# Fitting a helical minibinder to a Siovirus glutaredoxin domain

The starting design is a 91-residue minibinder that rests its first and fourth helices against the target, a glutaredoxin domain-containing protein from Siovirus. All structures and binding outcomes here are computed, and none has been measured.

Target sequence: MQKYTMLTQDNCKYCVAAEGLLASHGHEVDKYDVHDPEVALLVKMLKKTNTVPQLYGPDGQFIGGYTELKEYLNDSST

Starting design: SEEEVEEIRRRIRLFRIVMGNAIEEFAPEAKERGEFTPEERELFERYAEVLDRALRLAPSDGDDEELKKTFEELKRVFERIAEALEKRFNQ

The two are predicted to dock like this:
């Protein structure tokens, strides 16, 4: 069990899919809404793209979006 | 109060991710545009030091006031970093 980090927003089906994919591998995720004023500056600094989801691994390494997460999880499981 | 401390812990983990990714994102660009200034390096060093202290305090539930104080300092240092980077890369 490891904890990932995801930048999200409302009405994001791939964010829901990414969370479900992590859960199916037994992983937790800290979610941060890109529009949340409490974390806006951190999220602005962190954003790699203008899209969500944006996934970061347990060590803080940028993974990418949903497609990249799926590839990452398959590779790390070996 | 426990809820407040847990939210601080979550935010400290986010600061850790920003620290690693902000540095890695800008390192190749810094080579092309010149090195970071001594002031910028000092800010990154302070950020790393304050963040390390926050990460050591976050698992403990015995010193919530020091954790909150350290978190406030972390936020202040990060704001200075963000201002410096905006001037450097987003004019």
């Amino acid at each position: 069990m490891q904890k990932y980090t995801m930048l999200t927003q409302d009405n994001c089906k791939y964010c829901v899919a990414a969370e479900g994919l992590l859960a199916s591998h037994g992983h937790e995720v800290d979610k941060y809404d890109v529009h949340d004023p409490e974390v806006a500056l951190l999220v602005k600094m962190l954003k790699k793209t203008n899209t969500v989801p944006q996934l970061y691994g347990p060590d803080g390494q940028f993974i990418g979006g949903y497609t990249e997460l799926k590839e990452y999880l398959n590779d790390s499981s070996t | 109060s426990e809820e407040e401390v847990e939210e601080i812990r979550r935010r400290i983990r986010l600061f850790r991710i920003v620290m690693g990714n902000a540095i890695e994102e800008f390192a190749p660009e810094a080579k092309e545009r010149g090195e970071f200034t001594p002031e910028e390096r000092e800010l990154f060093e302070r950020y790393a030091e304050v963040l390390d202290r926050a990460l050591r305090l976050a698992p403990s539930d015995g010193d919530d006031e020091e954790l909150k104080k350290t978190f406030e300092e972390l936020k202040r240092v990060f704001e200075r970093i963000a201002e410096a980077l905006e001037k450097r890369f987003n004019q």

Along binder helix 1, Leu14, Phe15, Ile17 and Val18 cover a largely hydrophobic target patch that includes Tyr32, Val39, Leu42, Leu46 and Tyr56. From helix 4, Phe78, Ala82 and Leu85 cover target Leu41 and Met45. Salt bridges line the edges.

## The central patch and its acidic rim

Q: Trial 1 applies p.Arg11Tyr/p.Phe15Tyr/p.Ile17Val/p.Phe89Arg to the starting binder. What happens?

A: The variant is predicted to bind better and becomes the best design so far. Tyr11 trades arginine's salt bridge with target Glu38 for a hydrogen bond to target Asp36 and added packing on Val39, while binder Lys75 takes over the bridge. Tyr15 stays on target Leu42, the smaller Val17 lets go of target Gly60, and position 89 makes no lasting contact either way. No single replacement can take the credit.

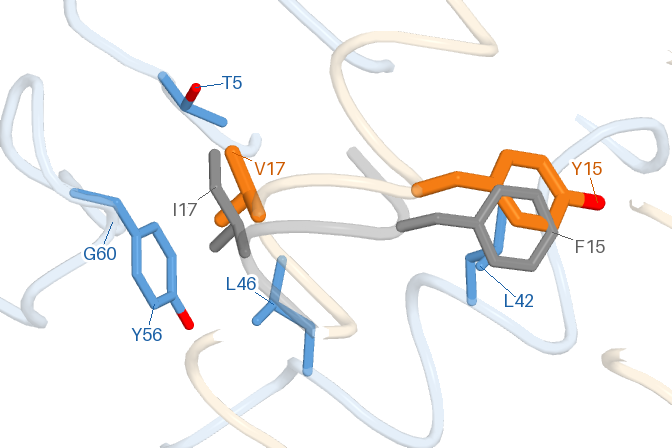
Replacements p.Ile17Val/p.Phe15Tyr, with old side chains in gray, new ones in orange, and target Thr5, Leu42, Leu46, Tyr56 and Gly60 in blue. In every panel, a dashed line is a polar contact in that particular model; some don't hold up in repeat predictions, and the text doesn't count them.

Q: What does p.Tyr11Leu/p.Ala82Lys do in trial 2?

A: Predicted binding is about the same, so neither replacement is kept. Leu11 still touches target Glu38 but loses Val39 and, lacking a hydroxyl, the hydrogen bond to Asp36. On helix 4, the longer Lys82 meets target Met45 instead of Leu41.

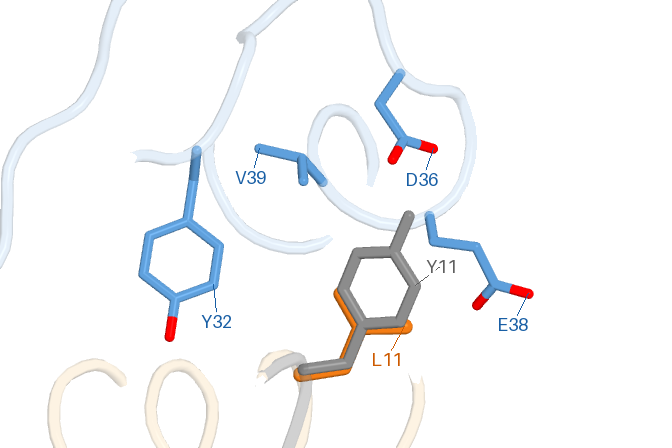
Replacement p.Tyr11Leu beside target Tyr32, Asp36, Glu38 and Val39.

Q: Trial 3 restores an original residue with p.Tyr11Arg. How does it compare?

A: The prediction hardly moves, and Tyr11 stays. Arg11 regains its salt bridge with target Glu38 as binder Lys75 loses its own. This acidic rim seems to accept either arrangement, so tyrosine alone probably does not explain trial 1.

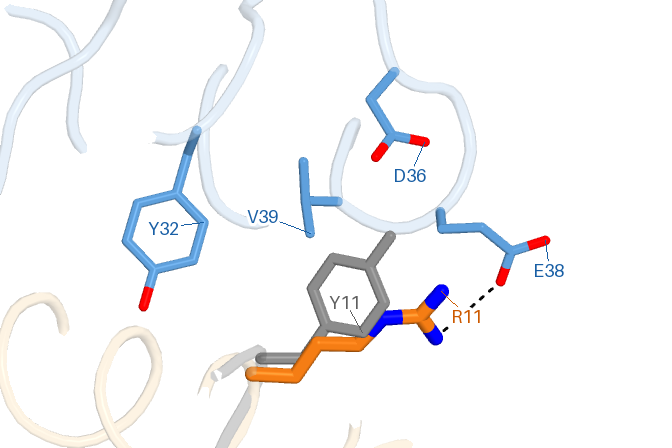
Replacement p.Tyr11Arg beside target Tyr32, Asp36, Glu38 and Val39.

Q: How does p.Arg10Ile/p.Leu14Trp fare in trial 4?

A: It is predicted to bind far worse and is dropped. Arg10 hydrogen-bonds to the backbone of target Lys31, and Leu14 nestles among target Tyr32, Val39 and Leu42. The variant has no reliable modelled placement, so its contacts are unknown. Tryptophan may be too bulky for that space, and an isoleucine side chain cannot form hydrogen bonds.

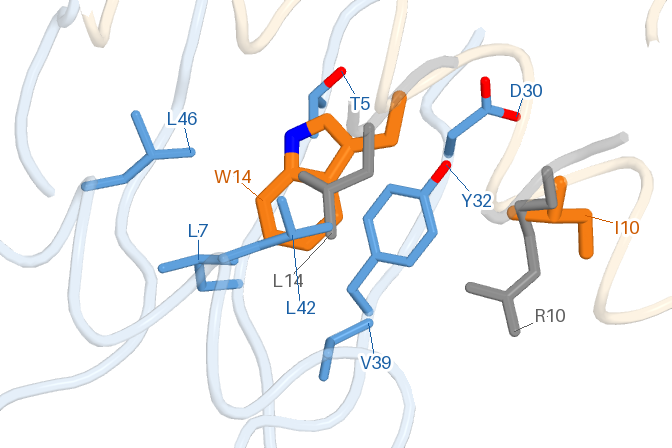
Replacements p.Leu14Trp/p.Arg10Ile near target Asp30, Tyr32, Val39 and Leu42.

Q: Trial 5 changes both contacting helices with p.Arg10Lys/p.Arg13His/p.Phe71Glu/p.Phe78Val. What follows?

A: A predicted loss follows, and the set is discarded. Lys10 misses the backbone of target Lys31, and His13 exchanges a salt bridge with target Asp30 for a hydrogen bond to Thr5. Glu71 brings negative charge near target Glu38, while the small Val78 keeps target Met45 but abandons Leu41 and Leu42. Repulsion and thinner packing are both plausible causes.

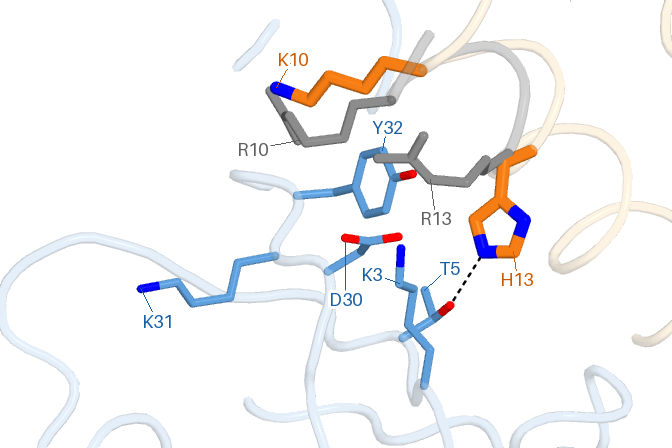
Replacements p.Arg10Lys/p.Arg13His near target Thr5, Asp30, Lys31 and Tyr32.

Q: What comes of p.Tyr15Asp/p.Val17Leu in trial 6?

A: The pair is predicted to diminish binding and is left behind. Asp15 still touches target Leu42, but it sets a carboxylate against a hydrocarbon surface where an aromatic ring lay, probably at a cost in lost hydration. Leu17 reaches target Gly60 and loses Leu46, so its shape may also matter.

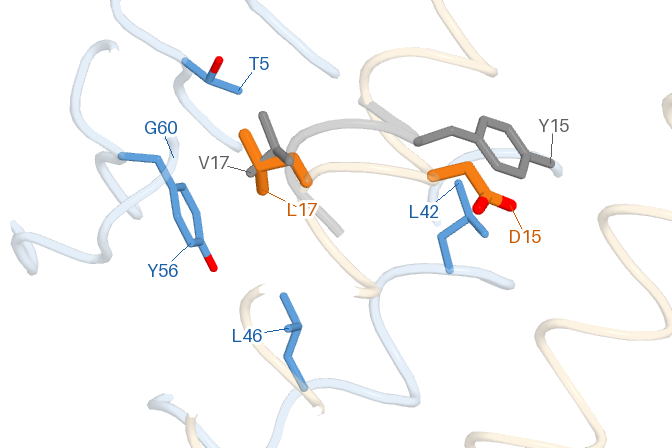
Replacements p.Val17Leu/p.Tyr15Asp with target Thr5, Leu42, Leu46, Tyr56 and Gly60.

## The lysine loop and the strand edge

Q: Trial 7 removes a charge from helix 1 with p.Glu25Leu. What is the effect?

A: It is predicted to boost binding, and Leu25 joins the best design so far. Glutamate's salt bridge with target Lys48 disappears, and leucine only grazes the target from Met45 to Lys48. Elsewhere, binder Leu14 reaches target Leu46, Ala82 reaches target Met45, and Arg16 hydrogen-bonds to the backbone of target Pro58, although binder Val17 and Val18 lose some packing. Leucine's own contacts do not explain the result; the helix may settle more favorably without the bridge.

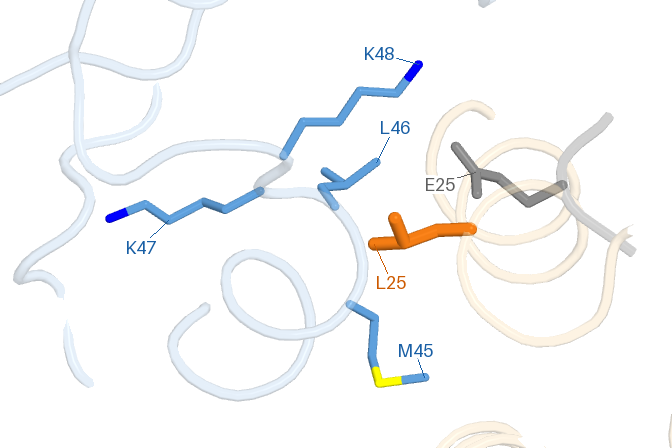
Replacement p.Glu25Leu by target Met45, Leu46, Lys47 and Lys48, with the old binder superimposed on the new pose.

Q: What about p.Arg10Met, in trial 8?

A: There is no appreciable predicted change, and Arg10 remains. Methionine loses the hydrogen bond to the backbone of target Lys31 but preserves both packing and a backbone hydrogen bond with target Tyr32. Neither the lost bond nor the positive charge seems essential.

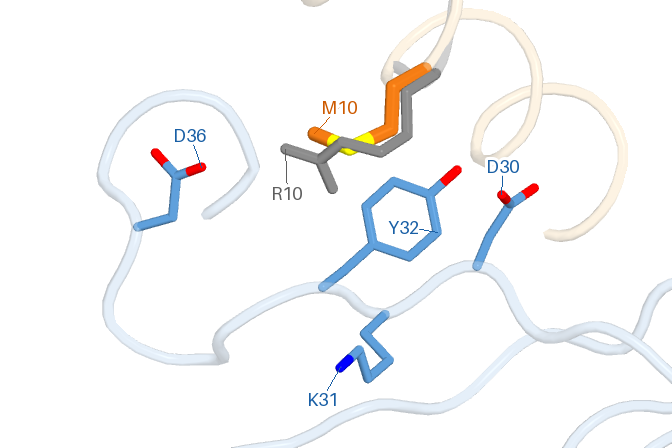
Replacement p.Arg10Met beside target Asp30, Lys31, Tyr32 and Asp36.

## The target helix and its flanks

Q: Where does p.Asn21Ser/p.Ala82His lead in trial 9?

A: This variant is predicted to bind worse and is set aside. Ser21 retains the hydrogen bond to the backbone of target Gly60 but lacks asparagine's packing on target Leu46 and Tyr56. His82 keeps target Leu41 and loses Met45. Binder Ala22 and Phe26 also leave that methionine, and binder Glu86 loses its salt bridge with target Lys44, suggesting a looser fit.

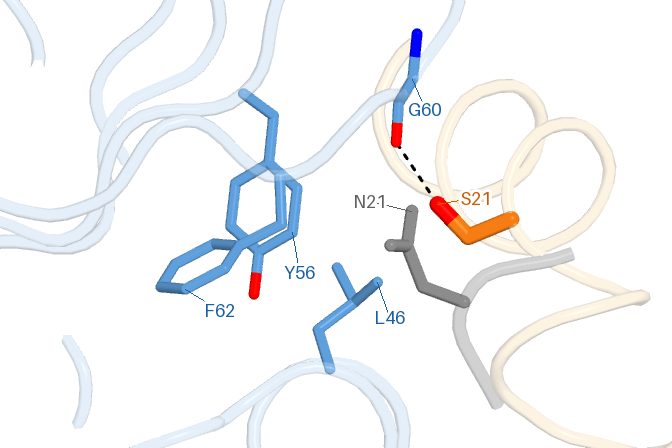
Replacement p.Asn21Ser with target Leu46, Tyr56, Gly60 and Phe62.

Q: Trial 10 introduces aspartates through p.Leu14Asp/p.Glu86Asp. How does the design respond?

A: The predicted loss is large, and neither is retained. No dependable complex emerges to show new contacts. Asp14 would put charge where leucine meets target Tyr32, Val39, Leu42 and Leu46, which seems the likelier problem, though the shorter Asp86 might also fall short of target Lys44.

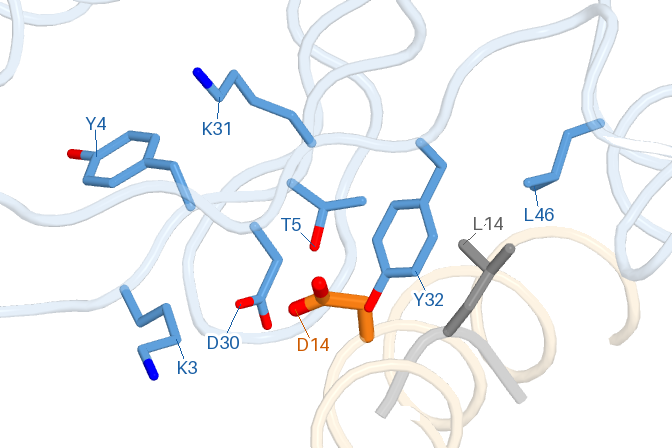
Replacement p.Leu14Asp near target Thr5, Asp30, Tyr32 and Leu46, with the variant superimposed on the earlier pose.

Q: What results from p.Leu14Ile/p.Val17Ala/p.Ala22Glu/p.Phe71Asn in trial 11?

A: The set is predicted to diminish binding sharply and is dropped. With the binder's placement uncertain, only the old contacts offer clues. Isoleucine branches closer to the backbone than Leu14 in the central patch, Ala17 offers less surface to target Thr5 and Tyr56, and Glu22 puts charge by target Met45. Binder Phe71 only skims target Glu38, so it has little contact to lose.

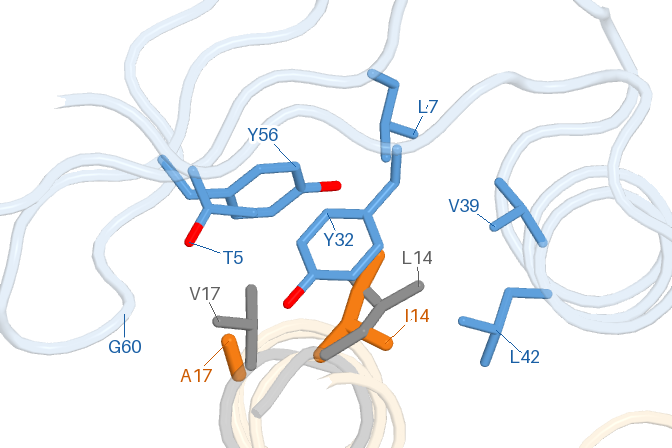
Replacements p.Leu14Ile/p.Val17Ala among target Thr5, Tyr32, Val39, Leu42 and Tyr56.

## Around target Tyr32 and across the hydrophobic face

Q: How does trial 12, p.Arg10His/p.Val77Ile, turn out?

A: It yields a predicted gain, and both replacements are carried forward. His10 preserves arginine's hydrogen bonds with target Lys31 and Tyr32 and its packing on Tyr32, and adds packing on target Asp30. A compact polar ring may suit this strand. Binder position 77 has no persistent target contact before or after, but isoleucine could help indirectly through the binder's fold.

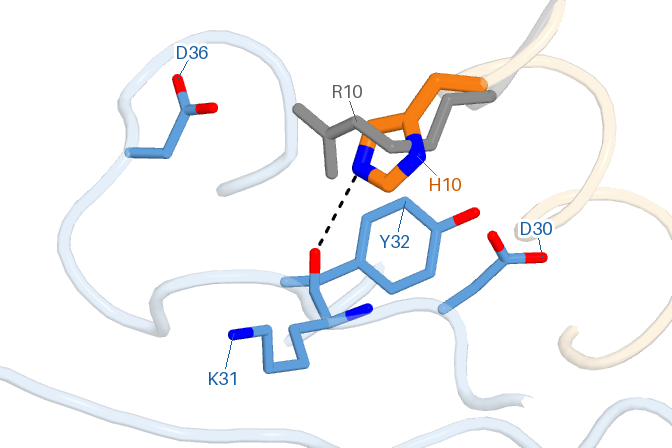
Replacement p.Arg10His beside target Asp30, Lys31, Tyr32 and Asp36.

Q: Trial 13 combines p.Arg13Leu/p.Leu14Tyr/p.Tyr15His/p.Phe71Trp. What is the outcome?

A: The variant is predicted to bind much worse, so the best design so far stands. No trustworthy arrangement is found for it. Leu13 cannot reproduce arginine's salt bridge with target Asp30, and Tyr14 may crowd the space beside target Tyr32. His15 is less hydrophobic cover for target Leu42, and Trp71 adds bulk near target Glu38, but these effects cannot be separated.

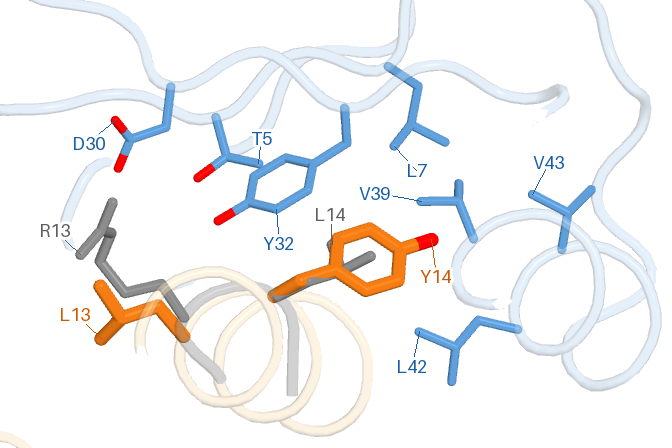
Replacements p.Leu14Tyr/p.Arg13Leu near target Asp30, Tyr32, Val39 and Leu42.

Q: What does p.Val17Ile/p.Leu25Lys bring in trial 14?

A: The pair is predicted to boost binding, giving a new best design so far. Ile17, the original residue, adds target Leu46 to valine's contacts with Thr5, Tyr56 and Gly60, though binder Leu14 gives up that leucine. Where Leu25 only brushed the surface, Lys25 hydrogen-bonds to the backbone of target Lys44 and Lys47. Reaching their carbonyl oxygens may be how a lysine fits among lysines. Either replacement, or both, could be responsible.

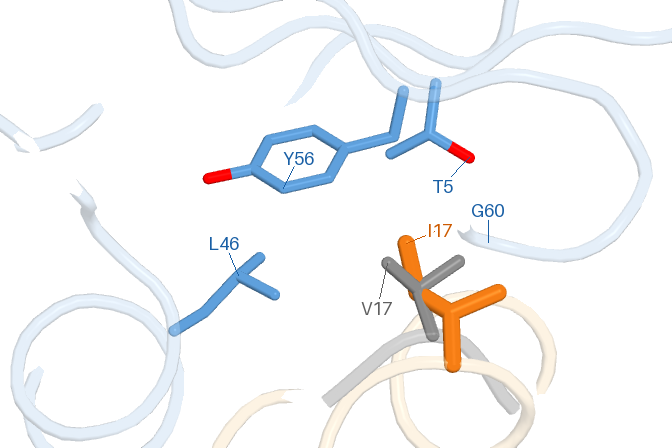
Replacement p.Val17Ile with target Thr5, Leu46, Tyr56 and Gly60.

Q: In trial 15, how does p.His10Gln/p.Tyr11Asp/p.Lys75Tyr/p.Phe78Tyr compare?

A: It gives a steep predicted loss and is not adopted. The model cannot place it with any certainty. Gln10 removes the ring lying against target Asp30 and Tyr32. Asp11 would face the target's acidic Asp36 and Glu38 just as Tyr75 removes a salt bridge to the latter, and Tyr78 would bring a hydroxyl to nonpolar target Leu41, Leu42 and Met45. Any of these could contribute.

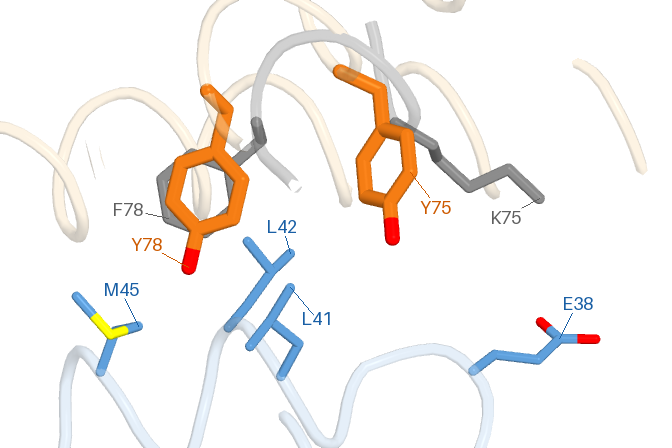
Replacements p.Phe78Tyr/p.Lys75Tyr near target Glu38, Leu41, Leu42 and Met45.

Q: Trial 16 makes p.Leu14Glu/p.Tyr15Glu/p.Asn21Asp/p.Leu85Ile. What does that do?

A: The result is predicted to bind far worse and is discarded. It has no well-defined bound structure. Glu14 and Glu15 would bring charge to the patch around target Leu42, probably a costly burial. Asp21 lacks the amide that can donate a hydrogen bond to target Gly60, and Ile85 reshapes the side chain resting on target Met45.

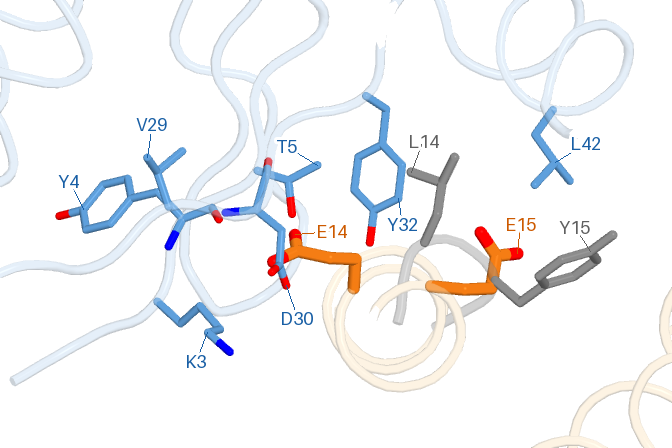
Replacements p.Leu14Glu/p.Tyr15Glu near target Thr5, Asp30, Tyr32 and Leu42, with the variant superimposed on the earlier pose.

## The whole interface

The best design overall comes from trial 14. It is predicted to bind far better than the start, with a confidently modelled interface, and carries p.Arg10His/p.Arg11Tyr/p.Phe15Tyr/p.Glu25Lys/p.Val77Ile/p.Phe89Arg.

Final design: SEEEVEEIRHYIRLYRIVMGNAIEKFAPEAKERGEFTPEERELFERYAEVLDRALRLAPSDGDDEELKKTFEELKRIFERIAEALEKRRNQ

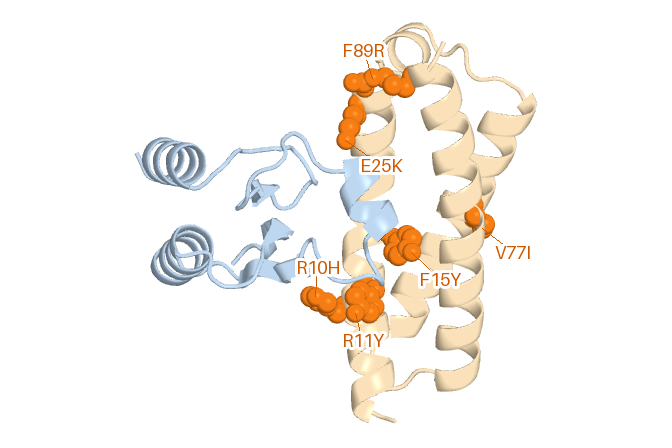
The final complex, with the target in pale blue, the binder in pale orange, and side chains that differ from the start as orange spheres.

The predictions favor a closely fitted hydrophobic center: binder Leu14 against target Tyr32, Val39 and Leu42, Tyr15 and Val18 over target Leu42, and isoleucine or valine at 17 by target Thr5 and Tyr56. On helix 4, they favor Phe78, a small Ala82 and Leu85 over target Leu41 and Met45. Every variant replacing Leu14 shows a large predicted loss, although each also carries other changes.

Around that center, the favored binder side chains reach the target's backbone: His10 to Lys31, Asn21 to Gly60, and Lys25 to Lys44 and Lys47. Binder Arg13, Lys75 and Glu86 complement target Asp30, Glu38 and Lys44, respectively. The rim allows some freedom, with methionine matching arginine at binder position 10, and tyrosine, arginine or leucine tolerated at 11.

The predictions argue against glutamate at binder position 25, despite its salt bridge. Combined replacements also suggest avoiding charge or large rings at 14, acidic side chains facing the hydrophobic patch or target Asp36 and Glu38, and smaller side chains that surrender packing at 21 and 78.